The target is a bacterial DUF5713 family protein.

Target sequence: MCNFLVDKCKAIFLNVCERIEQEKPQNLDKLYAITHEATEQINDLQDEFDENDSEIETVARDCFGTTMYFIAQTYGFEDADIEELIAPRDW

Starting nanobody, numbered sequentially along the chain: EVQLVESGGGLVQPGGSLRLSCAASGRTDDILAMGWFRQAPGKGRELVASILIILDKTYYPDSVEGRFTISRDNAKRMVYLQMNSLRAEDTAVYYCAAGDSDTGLKGYRYWGQGTQVTVSS

The two are predicted to dock like this:
């Protein structure tokens, strides 16, 4: 299992939480700006994910989207669209 | 499936404390988030504490920040809510909730039965 890759993704998601707490986005557009930047950082890790079999890649993709969605819901963005939260994904 | 059972609710005076417990059982390996919600009569369900398990990141809304603390004991499959400096407006039914990656992107899918907390003189 790619525990090292999971740790890198954890850091990216923790940074999303910190940015939301500091910037206090007041609308979905400002939230999406934060999550799009984080999604681009995950894109940069894609070469490391491509070294895994396709079943592992599918599970990782579901976890990333679900985690981003829980972050949005946690901070009160119940109407956030998961497709928009991770729109720039190439995974 | 995941089962959640709350305990620890009761009657307490303003300024008092209570500790709620949530026992989790079943297939808990895929749980990504756990939280405590409350619902007062005639109001919607409100998040009062959460933890994103893989991130070990906790969250509290302003209304309870500094008074409520979520914690967990992975070995016992327990999540707790320590509630201090309780106020009348904290009166509600409190629910433990959990969400996993298997539900797609639907959020908190598993819920306990609820435990009543009443803050009154």
């Amino acid at each position: 299992m790619c525990n090292f890759l999971v740790d890198k993704c954890k850091a990216i998601f923790l940074n999303v939480c910190e940015r939301i707490e500091q910037e206090k986005p007041q609308n979905l557009d400002k939230l999406y700006a934060i999550t799009h930047e984080a999604t681009e950082q995950i894109n940069d890790l894609q070469d490391e994910f491509d070294e895994n079999d396709s079943e592992i890649e599918t599970v990782a993709r579901d976890c990333f989207g679900t985690t981003m969605y829980f972050i949005a819901q946690t901070y009160g963005f119940e109407d956030a669209d998961i497709e928009e939260l991770i729109a720039p994904r190439d995974w | 499936e995941v089962q959640l059972v709350e305990s620890g609710g009761g009657l307490v005076q303003p300024g008092g404390s209570l500790r709620l417990s949530c026992a989790a059982s079943g297939r808990t390996d895929d749980i990504l988030a756990m939280g405590w919600f409350r619902q007062a009569p005639g109001k919607g369900r409100e998040l009062v504490a959460s933890i994103l398990i893989i991130l070990d990141k906790t969250y509290y809304p302003d209304s309870v920040e500094g008074r409520f603390t979520i914690s967990r004991d992975n070995a016992k499959r327990m999540v707790y809510l320590q509630m201090n400096s309780l106020r009348a407006e904290d009166t509600a039914v409190y629910y433990c909730a959990a969400g996993d990656s298997d539900t797609g992107l639907k959020g908190y899918r598993y819920w306990g039965q609820g435990t009543q907390v009443t803050v009154s003189s």

All structures and effects on binding described here come from computational prediction, and none has been measured.

## Leu55His

The first candidate carries Leu55His in CDR2, where the leucine packs against Lys10, Phe13 and Leu14 of a target helix. It ranks lower than the starting design, which remains the incumbent. His55 reaches Leu14 and Cys17 but leaves Lys10 and Phe13, although binder Ile54 now meets Phe13 and Leu52 meets target Thr74. A polar imidazole probably suits this largely hydrophobic patch less well than leucine does.

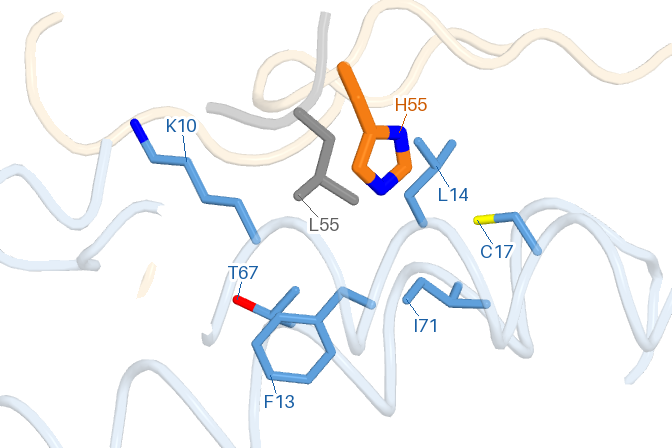
Leu55His near target Lys10, Phe13, Leu14 and Cys17, with the old side chain in gray, the new one in orange and target residues in blue. In every panel, a dashed line is a polar contact in that particular model; the discussion ignores those that don't recur across predictions.

## Gly99Ala

Gly99, in CDR3, only grazes target Phe70. The change Gly99Ala is predicted to stabilize the complex, and this candidate becomes the incumbent. The added methyl group packs on Phe70, while binder Leu105 gains packing and a backbone hydrogen bond with target Tyr69. Alanine plausibly fills a small space beside the ring and restrains the loop.

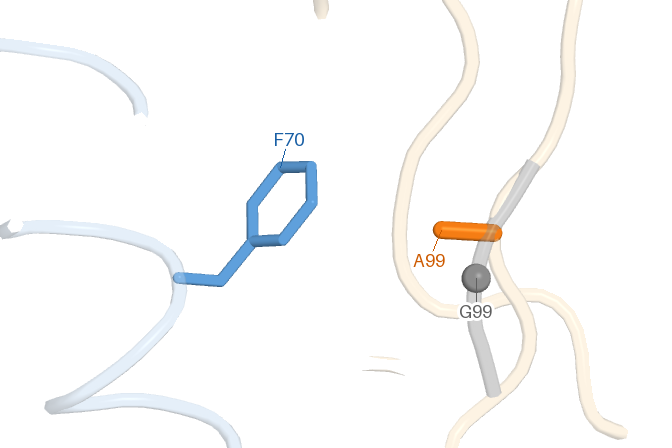
Gly99Ala beside target Phe70.

## Ala33Val

Ala33Val enlarges a CDR1 residue that, in the incumbent, has only marginal contact with target Phe70. The modelled interface improves, and the change is kept. Val33 packs on both Phe70 and Thr74. Binder Ser50 now lies against Thr74 and hydrogen bonds to its backbone, and Leu52 gains Phe70, although Lys57 loses target Leu14. The branched side chain appears to fit this helical face more closely.

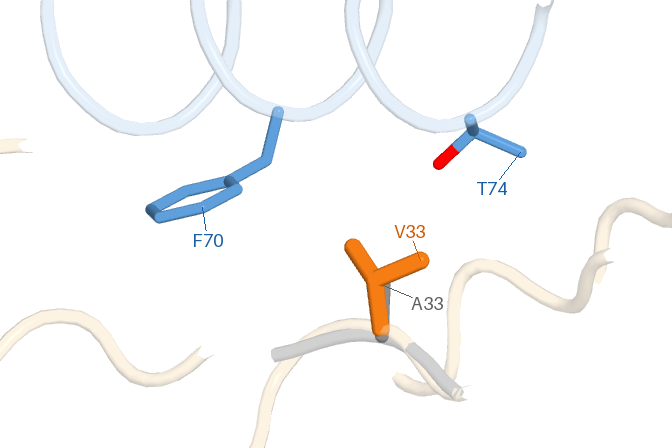
Ala33Val with target Phe70 and Thr74, the old binder laid onto the new pose.

## Lys57Arg

In CDR2, Lys57 packs on target Cys17 and forms a salt bridge with Glu21. With Lys57Arg the candidate ranks higher and replaces the incumbent. Arginine keeps both interactions and also reaches Leu14, so its longer side chain may better span the hydrophobic surface and the acid. The gain comes despite losses elsewhere: binder Leu52 leaves Phe70, Leu55 leaves Ile71, and framework Asp62 loses its salt bridge with target Lys24.

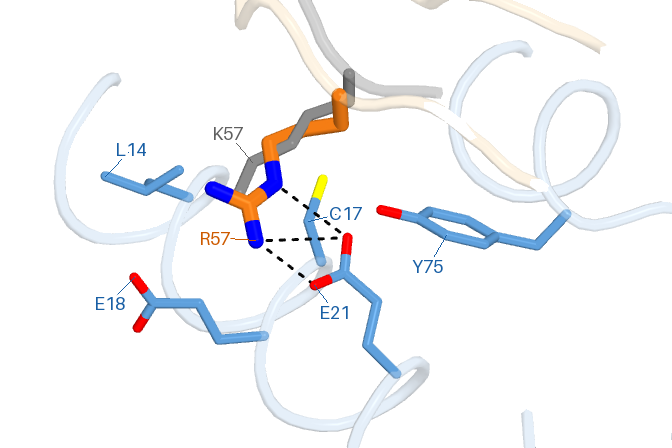
Lys57Arg among target Leu14, Cys17, Glu18, Glu21 and Tyr75.

## Arg57Tyr

Arg57Tyr substitutes a neutral aromatic residue for the arginine that contacts target Leu14, Cys17 and Glu21. The modelled interface deteriorates sharply, and arginine stays. Tyr57 preserves the packing and hydrogen bonds to Glu21 and Tyr75, but the salt bridge is gone. The pose shifts, with binder Ser50 releasing Thr74 and Leu32 moving from Phe70 to Thr66. Neutral hydrogen bonds seem a poor substitute for the charge pair, and the rigid ring may also be harder to accommodate.

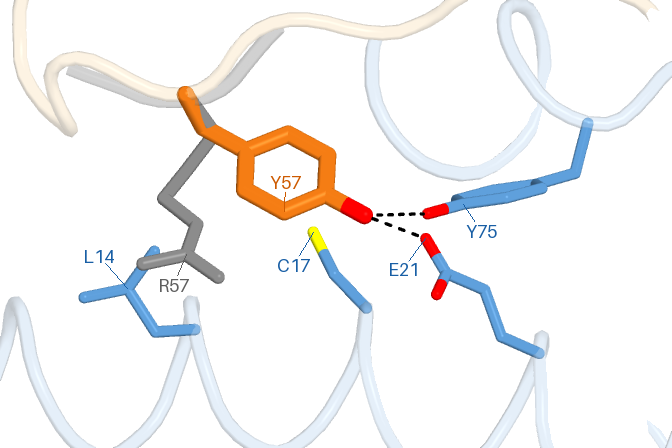
Arg57Tyr with target Leu14, Cys17, Glu21 and Tyr75, the old binder superposed on the new pose.

## Ile54Gln

Ile54 of CDR2 rests on Phe4 and Leu5, near the target's N-terminus. Ile54Gln leaves the ranking essentially unchanged and is not adopted. Glutamine retains Leu5, gives up Phe4 and hydrogen bonds to the backbone of Cys2. Either the exchange is even, or these contacts contribute little.

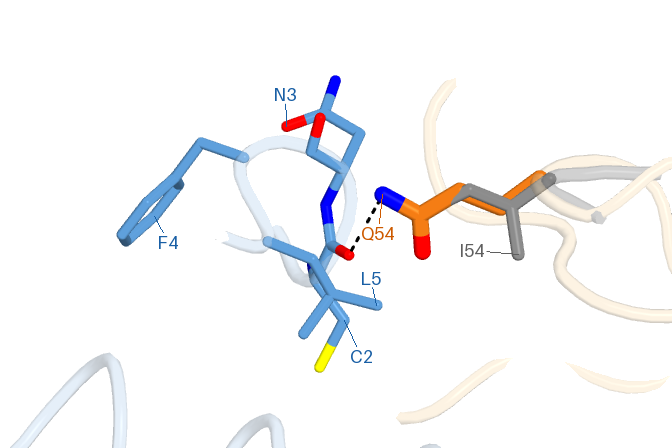
Ile54Gln next to target Cys2, Asn3, Phe4 and Leu5.

## Ser50Met and Asp100Asn

This candidate combines Ser50Met in CDR2 with Asp100Asn in CDR3. Ser50 packs on target Thr74 and hydrogen bonds to its backbone, whereas Asp100 merely brushes Phe70. The pair is predicted to destabilize the complex strongly, and both are discarded. Met50 still touches Thr74 but lacks the hydrogen bond, and Asn100 lightly meets Thr66. In a shifted pose, binder Leu52 loses Thr74 and Leu105 loses its hydrogen bond to Tyr69. Crowding by methionine is a plausible cause, although the two changes cannot be separated.

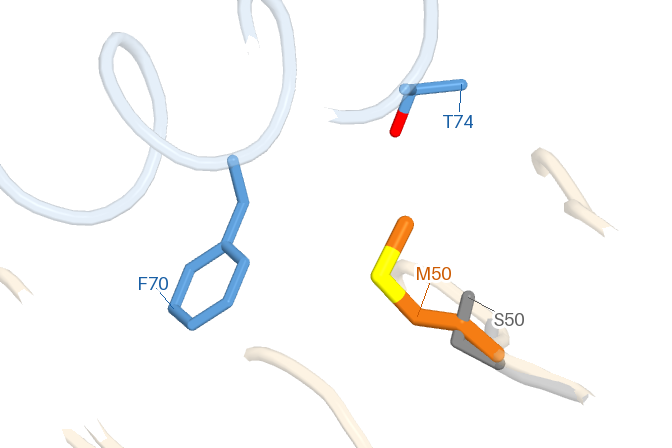
Ser50Met near target Phe70 and Thr74, the old binder laid onto the new pose.

## Tyr59Gln

Tyr59Gln alters a CDR2 residue that packs on target Thr74 and Tyr75. The candidate ranks far lower than the incumbent. Gln59 holds only Thr74, the pose moves, and binder Ser50 and Leu52 both lose Thr74. New packing by Leu32, Leu52 and Leu55 does not compensate. The tyrosine ring may brace the neighbouring CDR2 residues against the end of the target helix.

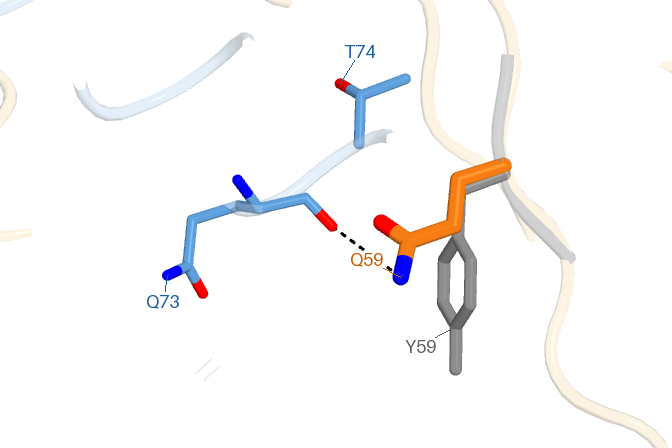
Tyr59Gln with target Gln73 and Thr74, the old binder overlaid on the new pose.

## Asp100Trp

Asp100Trp puts a bulky aromatic residue at the CDR3 position that grazes target Phe70. The predicted stability of the complex is about the same, so the incumbent stands. Tryptophan makes no more contact than aspartate did, which suggests that this side chain points largely away from the target.

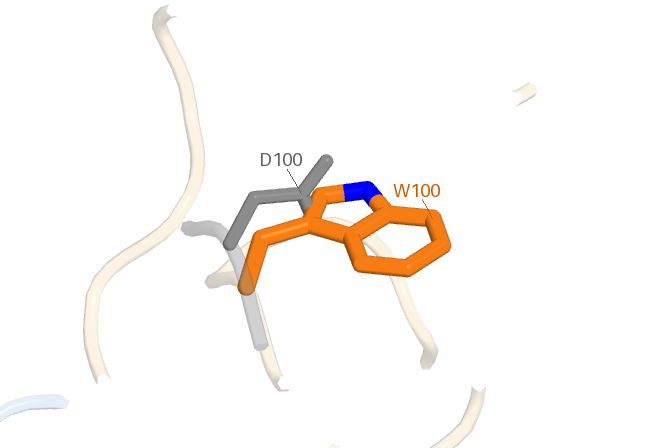
Asp100Trp, with no target residue close enough to be drawn.

## Ile54Ser

Ile54Ser places a small polar residue where isoleucine packs on target Phe4 and Leu5. The candidate ranks level with the incumbent and is set aside. Ser54 has no persistent target contact, while binder Glu65 gains a salt bridge with target Lys24. The packing at position 54 looks dispensable, though the new charge pair could mask a loss.

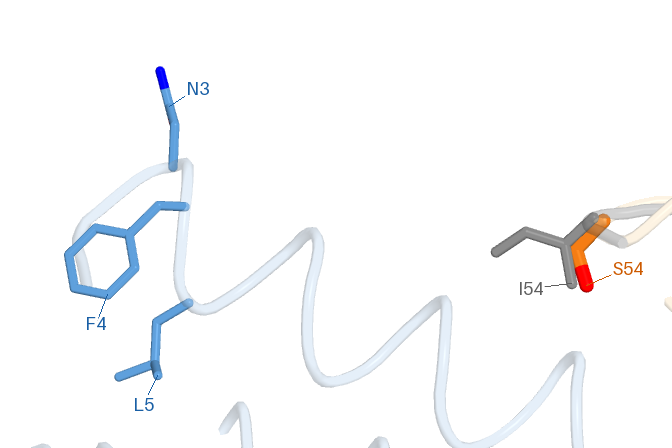
Ile54Ser near target Asn3, Phe4 and Leu5.

## Ile54Ala

Ile54Ala trims the same side chain, which lies on target Phe4 and Leu5, to a methyl group. The modelled interface neither improves nor deteriorates appreciably, and isoleucine is retained. Ala54 makes no lasting contact, and nothing is gained elsewhere. Together with the glutamine and serine variants, this implies that position 54 contributes little to predicted binding.

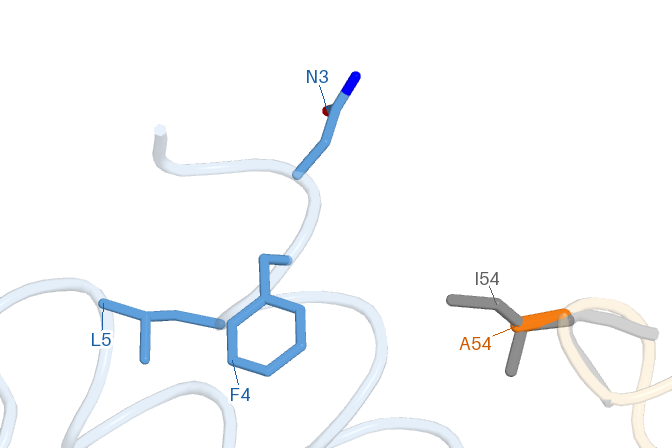
Ile54Ala near target Asn3, Phe4 and Leu5.

## Leu32Phe

Leu32, in CDR1, packs on target Phe70. The candidate with Leu32Phe ranks about the same as the incumbent and does not replace it. Phe32 touches Thr66 as well as Phe70, and binder Leu52 regains Phe70. The added contacts bring no evident benefit, so hydrophobic area at this position is probably not limiting.

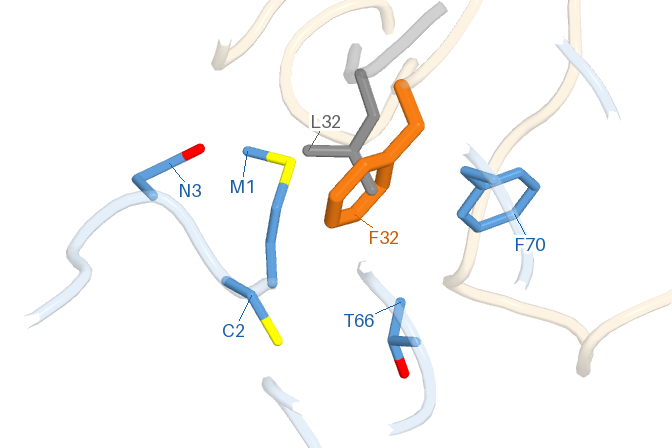
Leu32Phe among target Met1, Cys2, Asn3, Thr66 and Phe70.

## Tyr59Met

Tyr59Met exchanges the ring lying on target Thr74 and Tyr75 for a flexible hydrophobic chain. It is predicted to destabilize the complex substantially, and tyrosine stays. Met59 touches both target residues, yet binder Ser50 and Leu52 lose Thr74, just as they do with glutamine. Hydrophobic contact alone therefore seems insufficient, and the shape and rigidity of tyrosine may be what supports this region.

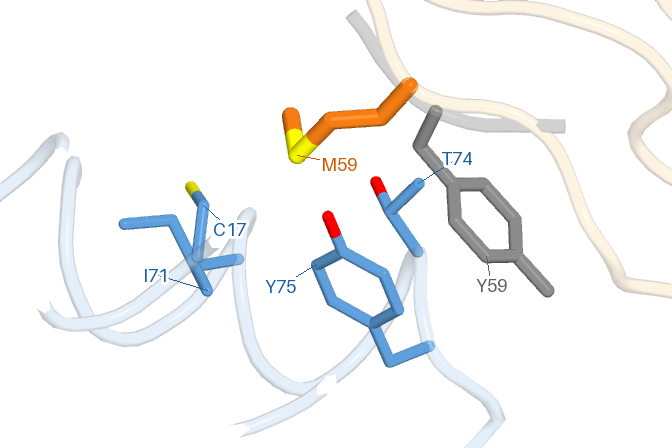
Tyr59Met with target Cys17, Ile71, Thr74 and Tyr75, the old binder laid onto the new pose.

## Ser50Gly

Ser50Gly removes the side chain that packs on target Thr74 and hydrogen bonds to its backbone. The modelled interface deteriorates, and the change is dropped. Gly50 scarcely reaches Thr74 and makes no hydrogen bond, while binder Leu105 loses target Thr66. This isolated change supports a role for the small hydroxyl-bearing side chain, which methionine also fails to supply.

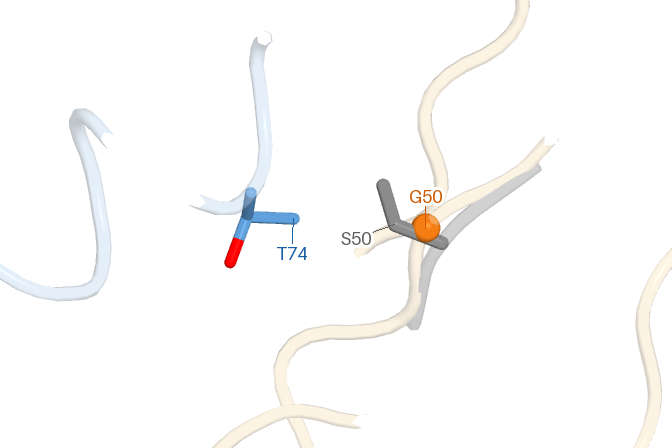
Ser50Gly beside target Thr74.

## Arg57Lys and Asp102Val

Arg57Lys reverts the residue contacting target Leu14, Cys17 and Glu21, and Asp102Val alters a CDR3 residue with no stable target contact. The candidate ranks much lower, so neither is carried forward. Lys57 keeps Cys17 and the salt bridge but loses Leu14, and Val102 just brushes the target's Asp62. The direction agrees with the earlier preference for arginine, but these modest contact differences do not explain the size of the drop, and valine may share responsibility.

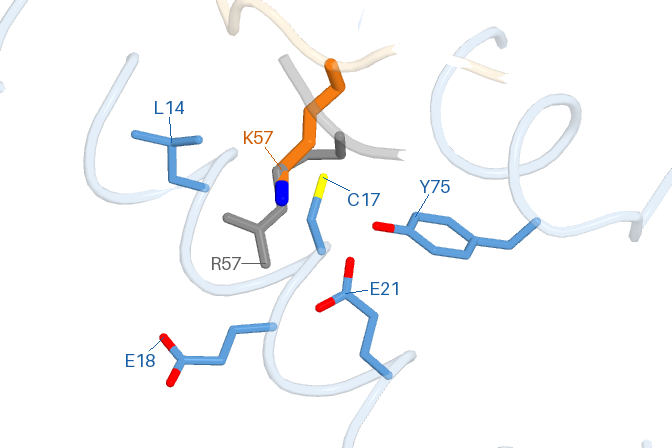
Arg57Lys among target Leu14, Cys17, Glu18, Glu21 and Tyr75.

## Leu105Gly

Leu105, in CDR3, packs on target Thr66, Tyr69 and Ile82, and its backbone hydrogen bonds to Tyr69. Leu105Gly is predicted to destabilize the complex and is not kept. The hydrogen bond survives, but the packing disappears, and a new contact between binder Leu32 and target Cys2 does not make up for it. The leucine probably contributes by covering this mostly hydrophobic patch, and glycine may also loosen the loop.

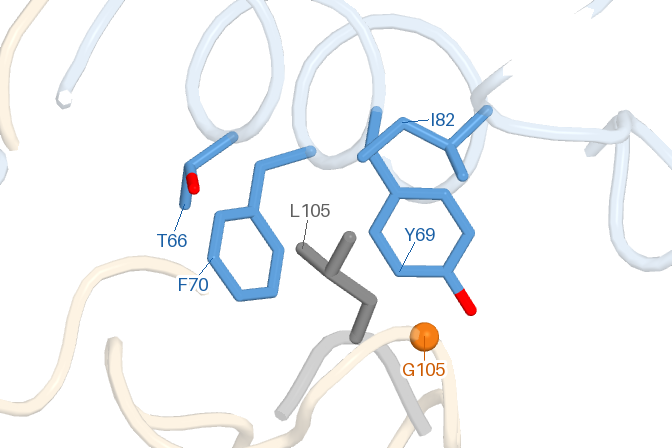
Leu105Gly with target Thr66, Tyr69, Phe70 and Ile82.

## Leu32Glu and Asp100Ser

Leu32Glu changes the CDR1 residue that packs on target Phe70, and Asp100Ser changes the CDR3 residue that only skims it. The candidate ranks higher and becomes the incumbent. Glu32 still packs on Phe70, presumably through its methylene groups, and Ser100 remains marginal. Binder Leu52 and Ser101 both gain packing on Phe70. The loops may settle more closely around the ring, but neither change can be credited individually.

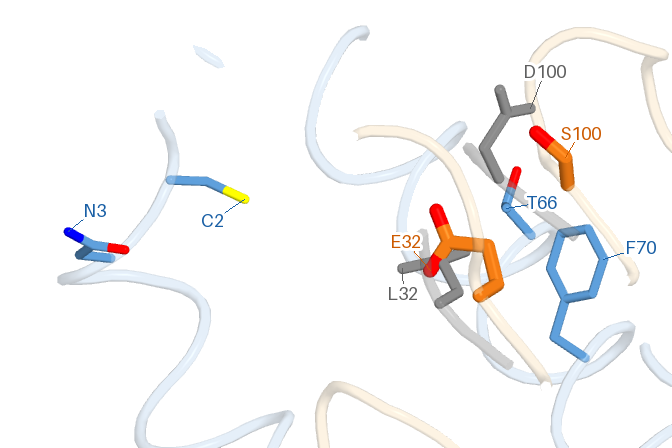
Leu32Glu and Asp100Ser with target Cys2, Asn3, Thr66 and Phe70.

## The resulting design

The best design carries Leu32Glu, Ala33Val, Lys57Arg, Gly99Ala and Asp100Ser. It ranks far higher than the starting nanobody, and its interface is predicted with confidence.

Final sequence: EVQLVESGGGLVQPGGSLRLSCAASGRTDDIEVMGWFRQAPGKGRELVASILIILDRTYYPDSVEGRFTISRDNAKRMVYLQMNSLRAEDTAVYYCAAASSDTGLKGYRYWGQGTQVTVSS

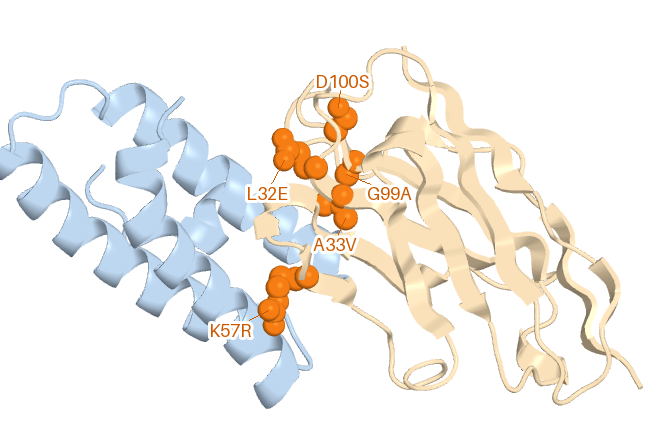
The final complex, with the target in pale blue, the binder in pale orange and the side chains that differ from the start as orange spheres.

## What the target wants from a binder

The predictions favor close packing on the target helix bearing Tyr69, Phe70, Thr74 and Tyr75. Residues from all three CDRs surround Phe70, and modest hydrophobic enlargements, to valine at binder position 33 and alanine at 99, improve the modelled fit. Around Thr74, the preferred arrangement is serine at 50 for the backbone hydrogen bond and tyrosine at 59, with Leu52 alongside. Every candidate that loses the Ser50 hydrogen bond ranks lower.

On the target helix running from Lys10 to Glu21, the predictions favor leucine at binder position 55 and arginine at 57, paired with Glu21. Leucine at 105 covers target Thr66, Tyr69 and Ile82. Framework salt bridges, from Arg45 to target Glu78 and from Asp62 to target Lys24, appear in the final model but are not tested directly.

Binder position 54 tolerates smaller or polar residues, and added bulk at 32 or 100 brings no predicted gain, although glutamate and serine there are favored as a pair. The changes to avoid are histidine at 55, a neutral ring at 57, flexible replacements for Tyr59, glycine at 50 or 105 and, less certainly, a large side chain at 50.